# Fitting a minibinder to a Luteimonas NUDIX hydrolase

The surface this binder covers on a NUDIX hydrolase from Luteimonas is mostly loops and strands. It offers a cluster of arginines, a tryptophan leading into a proline-bearing loop, and several acidic side chains. The 94-residue binder lies across it mainly with helices 4 and 5, followed by a short tail.

Target sequence: MAKPTVAGPPVVNERGERLLAFHAAHASPPPRPADFALVLASRGSQVLLVRNARRGLWELPGGWIEPGEAAEHCALRELHEESGYRATALRALGWIGIAGTATGNGAPSTGAIFAARIDGEHAFLAGDEISDAALWLPAALPPDTSAIDAWLVARLAMPE

Starting binder: GFTPEEEALIEAAAAFLPPEQAAIVRRYLAMSKEEQREFYATASEEDINRLEDAFRGFMIALKAVLEALREIDGPGSEPSRRRRALFRRVSLDQ

Computed backbone of the complex, before any changes:
Amino acid sequence: MAKPTVAGPPVVNERGERLLAFHAAHASPPPRPADFALVLASRGSQVLLVRNARRGLWELPGGWIEPGEAAEHCALRELHEESGYRATALRALGWIGIAGTATGNGAPSTGAIFAARIDGEHAFLAGDEISDAALWLPAALPPDTSAIDAWLVARLAMPE
Amino acid sequence: GFTPEEEALIEAAAAFLPPEQAAIVRRYLAMSKEEQREFYATASEEDINRLEDAFRGFMIALKAVLEALREIDGPGSEPSRRRRALFRRVSLDQ
């Protein structure tokens, strides 16, 4: 696998995590199974972000893929748990590799990235871990959006 | 508190981490919920970042441990359900 996946200046979020790689769904799979899933959920031209209660940052919905759970199931579960939305369709957009400051066994974590449409009704239930959920235009994300998530929105939300 | 089985699983996963990161994970998991909230309210950004980086490695290792045991015990078994619940319980994401 000797192809460039991210060009330009490093993308580093507020945690010091670095975006190492991005692979579009039709290019090649990541070298290892995904550890987490993220969902680019949209209604019309707007994308859904959720606000992390601990850090106060806006992020894409998502989370760790549980033992025995398919990445697609994780994406839909996390979307519903964090925002109340259910989606009827899910499309793989690609994978990312990210690293923090740790280099243990050296493997970065791998995230599976999905697109979803928010077509149904929902009830948002503000909770202890997610303080808000809202739709945003990709060109006008809140300034406290996590930098890797903002990069993904800018790169992947533009088909509309 | 964790049961002895849960502690053994946590220790098996922590063994894959560098010692400093394993210590960070153990310290945090030994905290009460109130102590965990106080940590996030008062710790430096650098210390929070170290915690979260350590937990990234920990969750990856824990999942590998639990997947191996799931293959032995079978999906949907009571031990596999308890281990999945442990995975969610120790996650920093809520």

All structures and binding outcomes here are predictions, with no measurements behind them. Each variant changes the running best and is compared with it.

## Along helix 4 and its neighbours

Against the target, the I48->K form is predicted to perform far worse than the running best. Binder I48 only grazes target R55, and the variant has no reliable pose. Lysine brings like charges together, but that alone may not explain the drop.

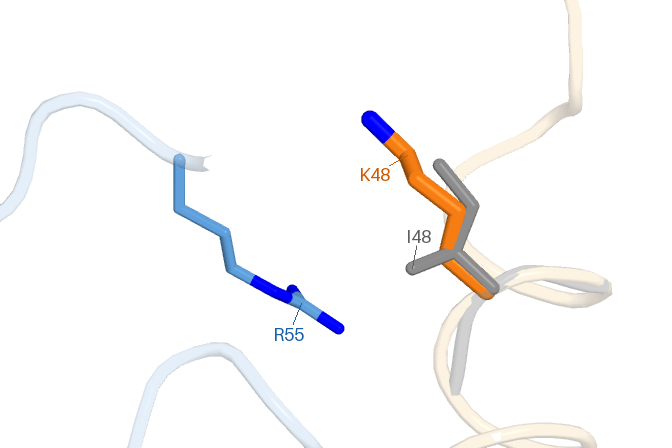
I48->K beside target R55, laid onto the earlier pose, with the old side chain gray, the new one orange and target residues blue. Each close-up shows one of several predicted models, with close polar atoms joined by dashes; the text counts only contacts that most of the models share.

Under Y40->H, predicted affinity goes down sharply. Y40, in binder helix 3, rests against target R54, and with histidine the binder cannot be placed confidently. The larger ring may make a better platform for arginine.

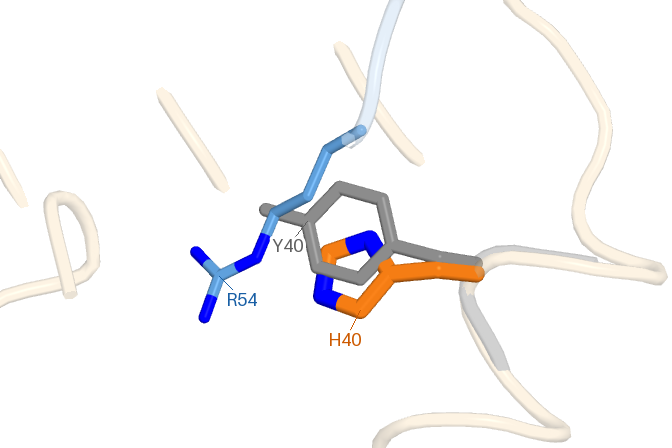
Y40->H beside target R54, laid onto the earlier pose.

M59->A modifies helix 4, and modelled affinity falls steeply. The methionine lies against target W64, which alanine is probably too short to reach. No dependable pose emerges.

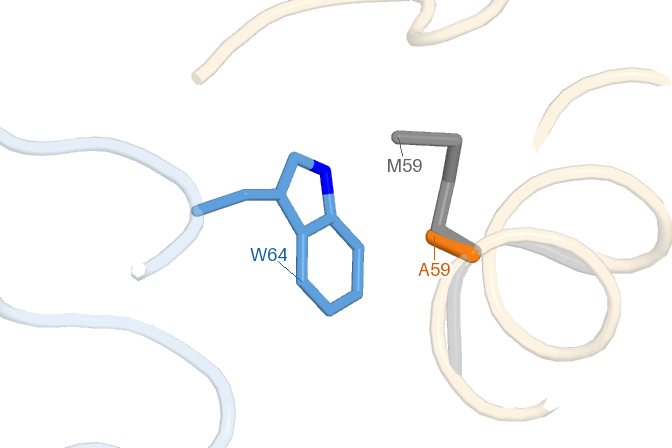
M59->A beside target W64, laid onto the earlier pose.

With R70->F included, the binder is expected to underperform the running best badly. The arginine leans on target G68, and the variant's placement is uncertain. A rigid, greasy ring may suit this loop less than a flexible polar chain.

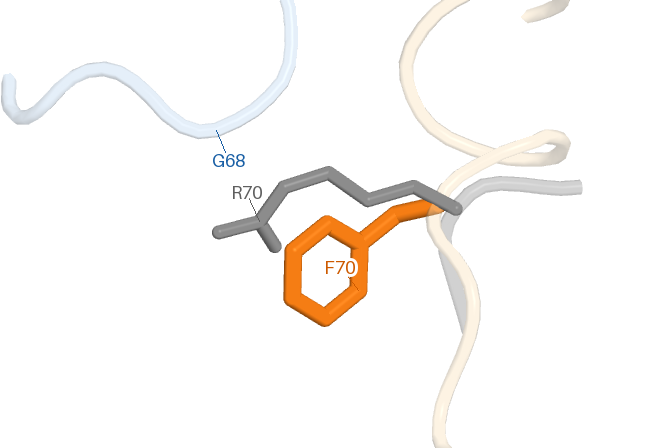
R70->F beside target G68, laid onto the earlier pose.

Together, I48->A, E52->Q and I60->F are likely detrimental to binding. Alanine drops the faint contact with target R55, while phenylalanine keeps target D35 and W64 and adds S109. Glutamine still touches target R15 but gives up the salt bridges to R15 and R55. Binder R84 also loses its salt bridges. The missing charge pairs are plausible causes, though no change is isolated.

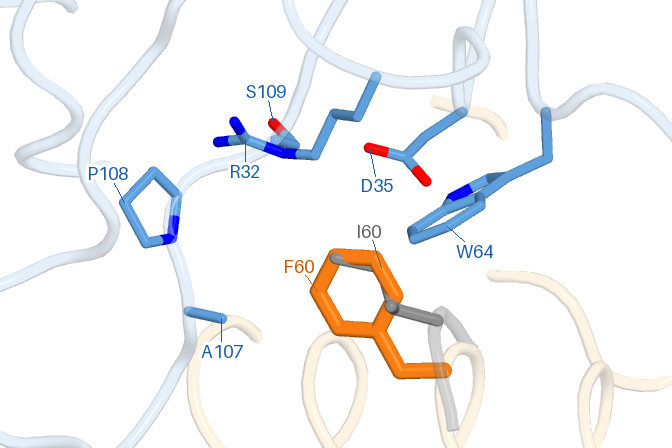
I60->F among target D35, W64 and S109.

## The stretch from target W64 to G68

The F87->M form is predicted to perform far worse than the running best. In binder helix 5, F87 spans target W64, E66 and P67, and methionine keeps only W64 and P67. A flat ring probably fits this surface better than a flexible chain.

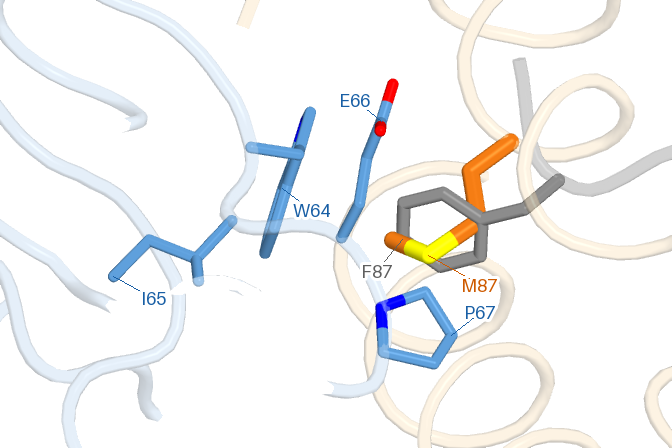
F87->M against target W64, E66 and P67.

Under I48->Q, K63->Y and L66->M, computed affinity drops heavily, and no pose is trustworthy. Besides I48's light touch on target R55, these changes disturb the cover that K63 and L66 give target P67. Tyrosine may also be unable to copy K63's hydrogen bond to the target's I65 backbone. Their separate effects are unknown.

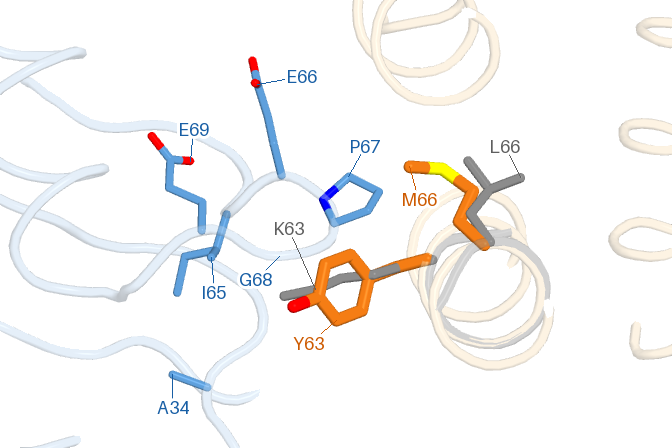
K63->Y and L66->M near target I65 and P67, laid onto the earlier pose.

## The tail and helix 5

Q94->R modifies the binder's last residue, and predicted affinity rises. Glutamine only brushes target R54 and E129. Arginine instead lies against target F36 and G63 and forms a salt bridge with D149, despite the nearby positive R15. Binder L92 moves its backbone hydrogen bond from target R54 to W64. The long, charged side chain seems to anchor the tail, and it is carried forward.

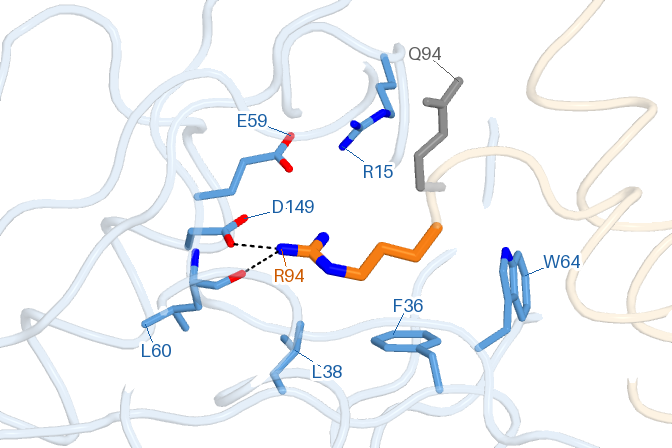
Q94->R near target R15, F36 and D149, with the old binder laid onto the new pose.

With R84->K, the binder is expected to track the running best closely. Lysine keeps the packing and salt bridge with target E66 but loses the bridge to E69, which appears dispensable. The running best keeps R84.

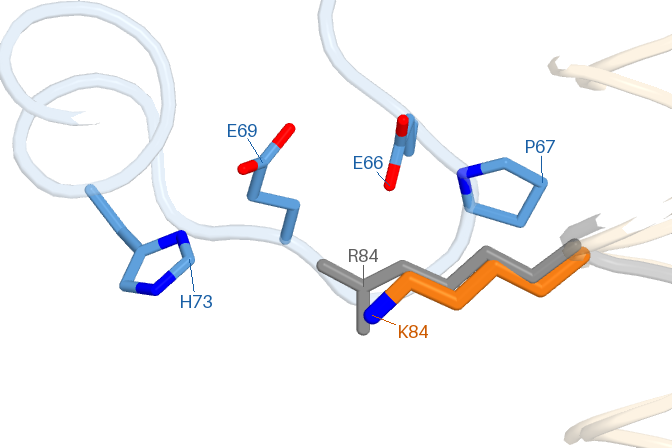
R84->K beside target E66 and E69.

The combination of E7->R, L92->I and D93->R is likely beneficial for binding. Position 7 has no lasting target contact, and I92 keeps the backbone bond to target W64. D93 hydrogen-bonds to target N52 but sits near the like charge of E129. Arginine forms salt bridges with target E59 and E82, hydrogen-bonds to L60's backbone and to E129, and lies against E129 and I130. Matching this acidic pocket is the probable gain, though it is not isolated. All three changes stay.

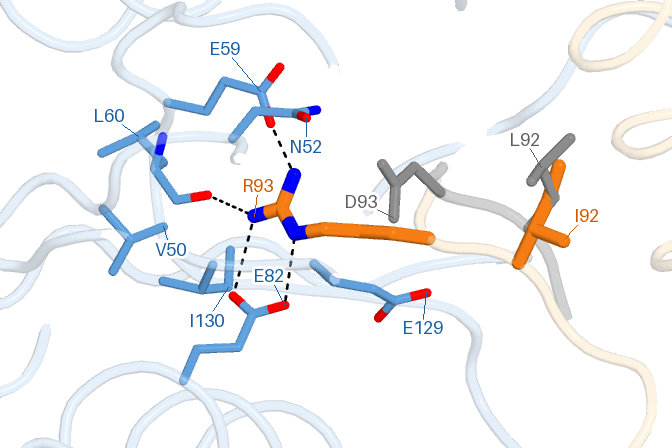
D93->R and L92->I, with target E59, L60, E82, E129 and I130.

## The arginine cluster and the acidic pocket

The form with F16->Y, I48->K and R84->K is predicted to perform better than the running best, and all three are kept. Position 16, in helix 1, stays off the target, and K84 again pairs with target E66. K48 now lies along target R55 despite their like charges. Binder E52 also settles against R55, and R93 gains a hydrogen bond to the target's G62 backbone.

Alone, and on earlier designs, I48->K fares very badly and R84->K is neutral. The remodelled tail may make K48 tolerable, but the contacts do not show which change helps.

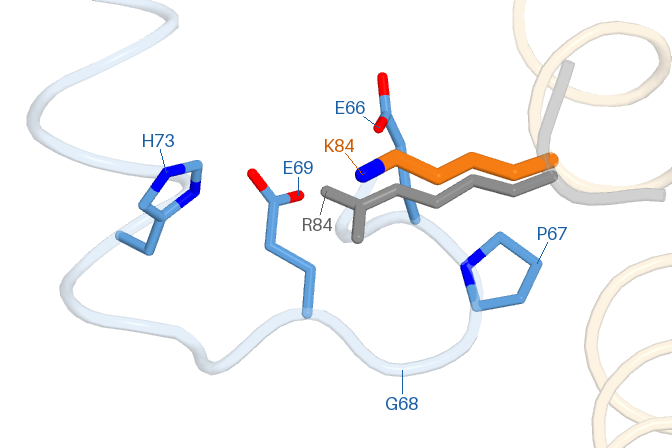
R84->K near target E66 and E69.

Under E45->Q, F87->Y and R93->L, modelled affinity goes far down. Binder E45 has a salt bridge to target R55, which glutamine cannot make. Tyrosine gains a hydrogen bond to the target's I65 backbone but leaves W64. Leucine touches W64 and abandons the acidic pocket. Any of these losses could contribute.

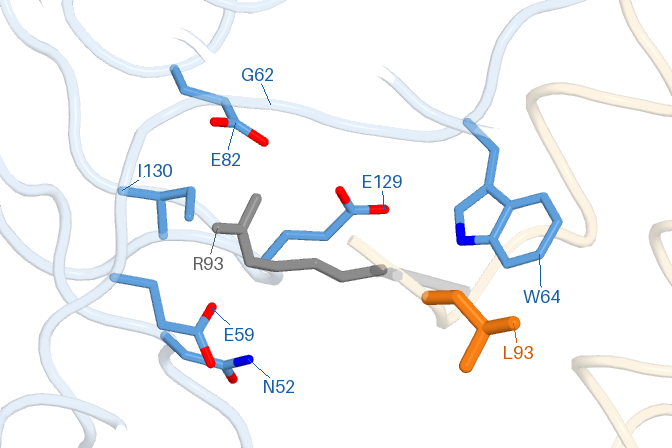
R93->L with target E59, W64 and E82.

E45->D, I60->K and R93->L modify the binder together, and predicted affinity falls sharply. The shorter aspartate no longer reaches target R55. K60 hydrogen-bonds to the target's P108 backbone but approaches the positive R32. L93 makes only a backbone bond to target R54. Both leucine variants give up the salt bridges at positions 45 and 93, so neither loss can take sole blame.

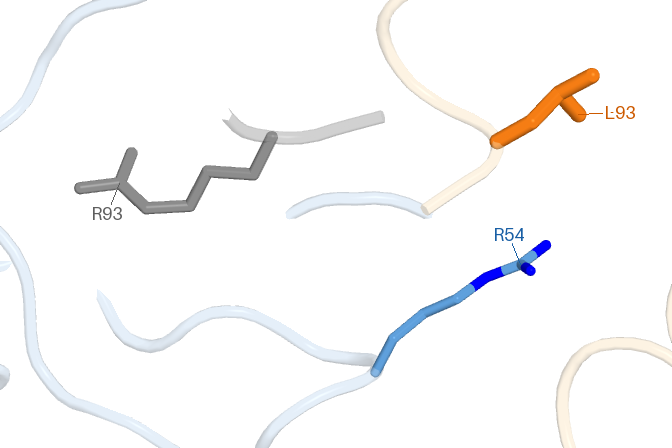
R93->L near target R54, with the old binder laid onto the new pose.

With Y28->A, E67->M and R94->Q, the binder is expected to underperform the running best. Alanine removes a marginal contact between helix 2 and target R54. Methionine stays on target P67 but loses the hydrogen bond to G68's backbone. Glutamine retains contact with target R15, F36 and W64, but not the salt bridge R94 now makes with E17. That agrees with the earlier preference for arginine, although the other changes may matter too.

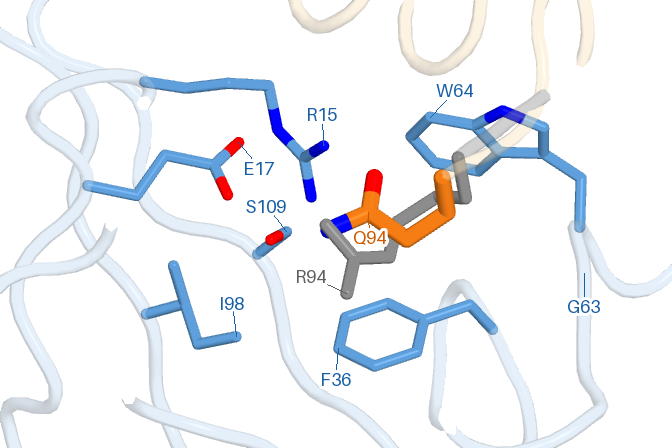
R94->Q among target R15, E17, F36 and W64.

Y40->E, E52->R and I60->V are likely very detrimental to binding as a set. E40 gains a salt bridge to target R54 but loses touch with R55, and valine keeps target D35 while losing S109. R52 puts a positive charge between target R15 and R55, where glutamate pairs with both. That repulsion is a natural suspect, though untested alone.

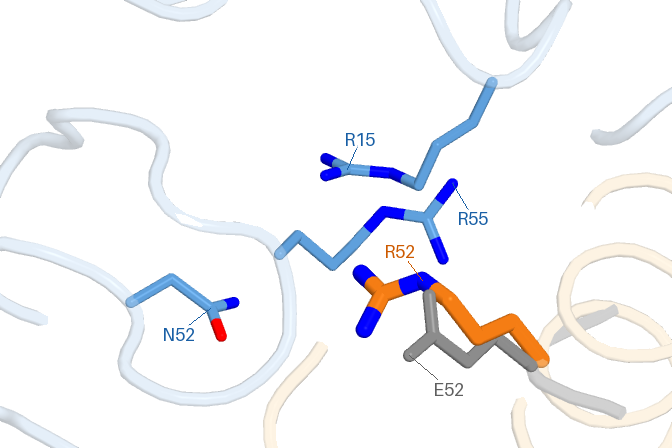
E52->R beside target R15 and R55.

The R93->H form is predicted to perform worse than the running best. Histidine hydrogen-bonds to target E59 but loses the salt bridges and the other pocket contacts. This single change suggests that the pocket favors arginine's reach and charge.

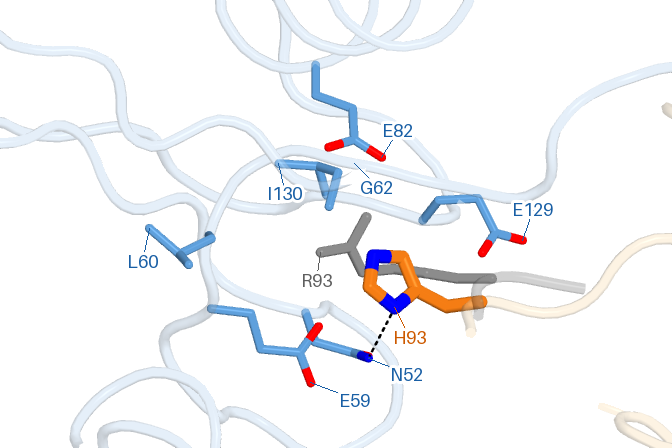
R93->H near target E59, E82 and E129.

## Helix 3 and the cover over target W64

Under R37->H, computed affinity holds steady. R37, in binder helix 3, barely meets target D128, and histidine makes no consistent contact. There seems little to lose here, and the running best keeps R37.

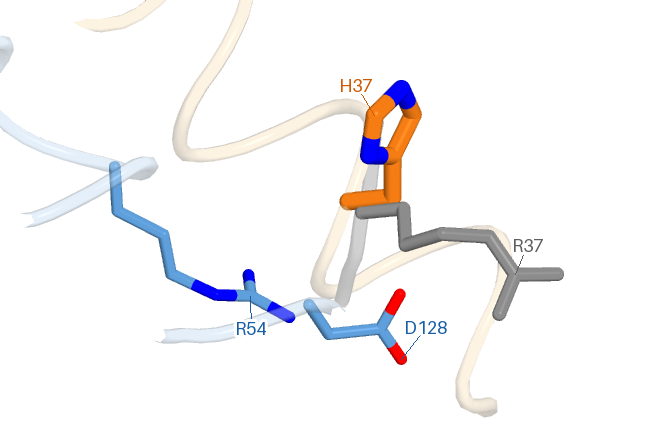
R37->H near target R54 and D128.

K48->L, M59->Q and F87->R modify helices 4 and 5, and predicted affinity falls steeply, with no credible pose. K48 lies along target R55, while M59 and F87 both cover W64. Making that cover polar is a plausible cause, consistent with the single changes at 59 and 87, though position 48 cannot be excluded.

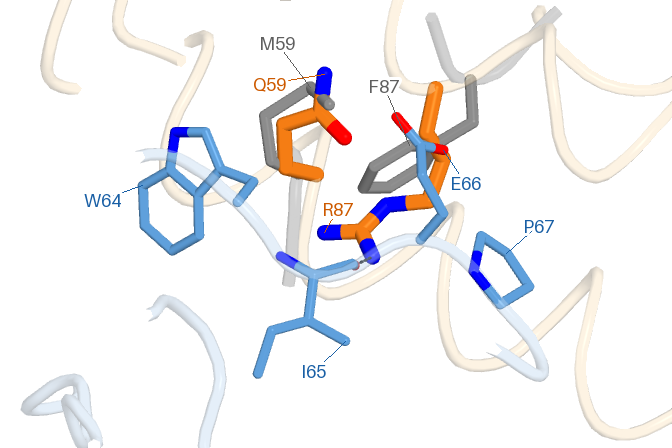
F87->R and M59->Q near target W64 and P67, laid onto the earlier pose.

## What this target wants

The best design overall carries E7->R, F16->Y, I48->K, R84->K, L92->I, D93->R and Q94->R. It is predicted to bind far better than the start, with a confidently modelled interface.

Final binder: GFTPEERALIEAAAAYLPPEQAAIVRRYLAMSKEEQREFYATASEEDKNRLEDAFRGFMIALKAVLEALREIDGPGSEPSRRRKALFRRVSIRR

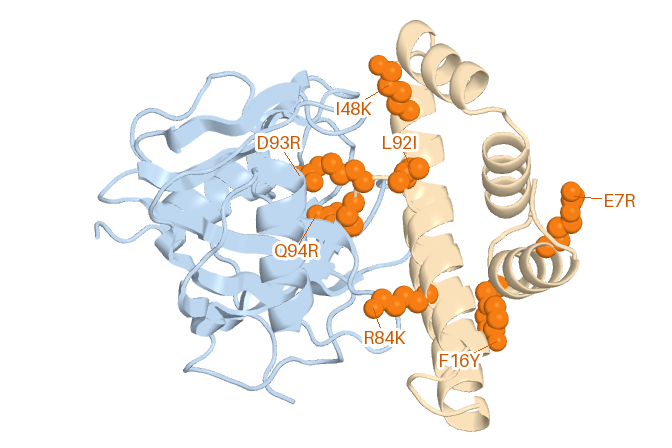
The final complex, with the target pale blue, the binder pale orange and side chains that differ from the start as orange spheres.

The predictions favor a positive tail, with binder R93 reaching target E59 and E82, and R94 lying against F36 and W64 near E17. They favor a hydrophobic cover on target W64 and P67, from M59 and the aromatic F87. Tyrosine at 40 and arginine at 70 are each strongly preferred to the one replacement tried alone.

Evidence from combined changes also supports glutamates at binder 45 and 52 facing the target's arginines, and keeping I60, K63, L66 and E67. Position 84 accepts lysine or arginine opposite target E66, position 37 tolerates histidine, and lysine at 48 depends on context.

The predictions argue against shrinking the cover over target W64 or making it polar, placing a positive charge at binder 52, and taking the long, charged side chains off the tail.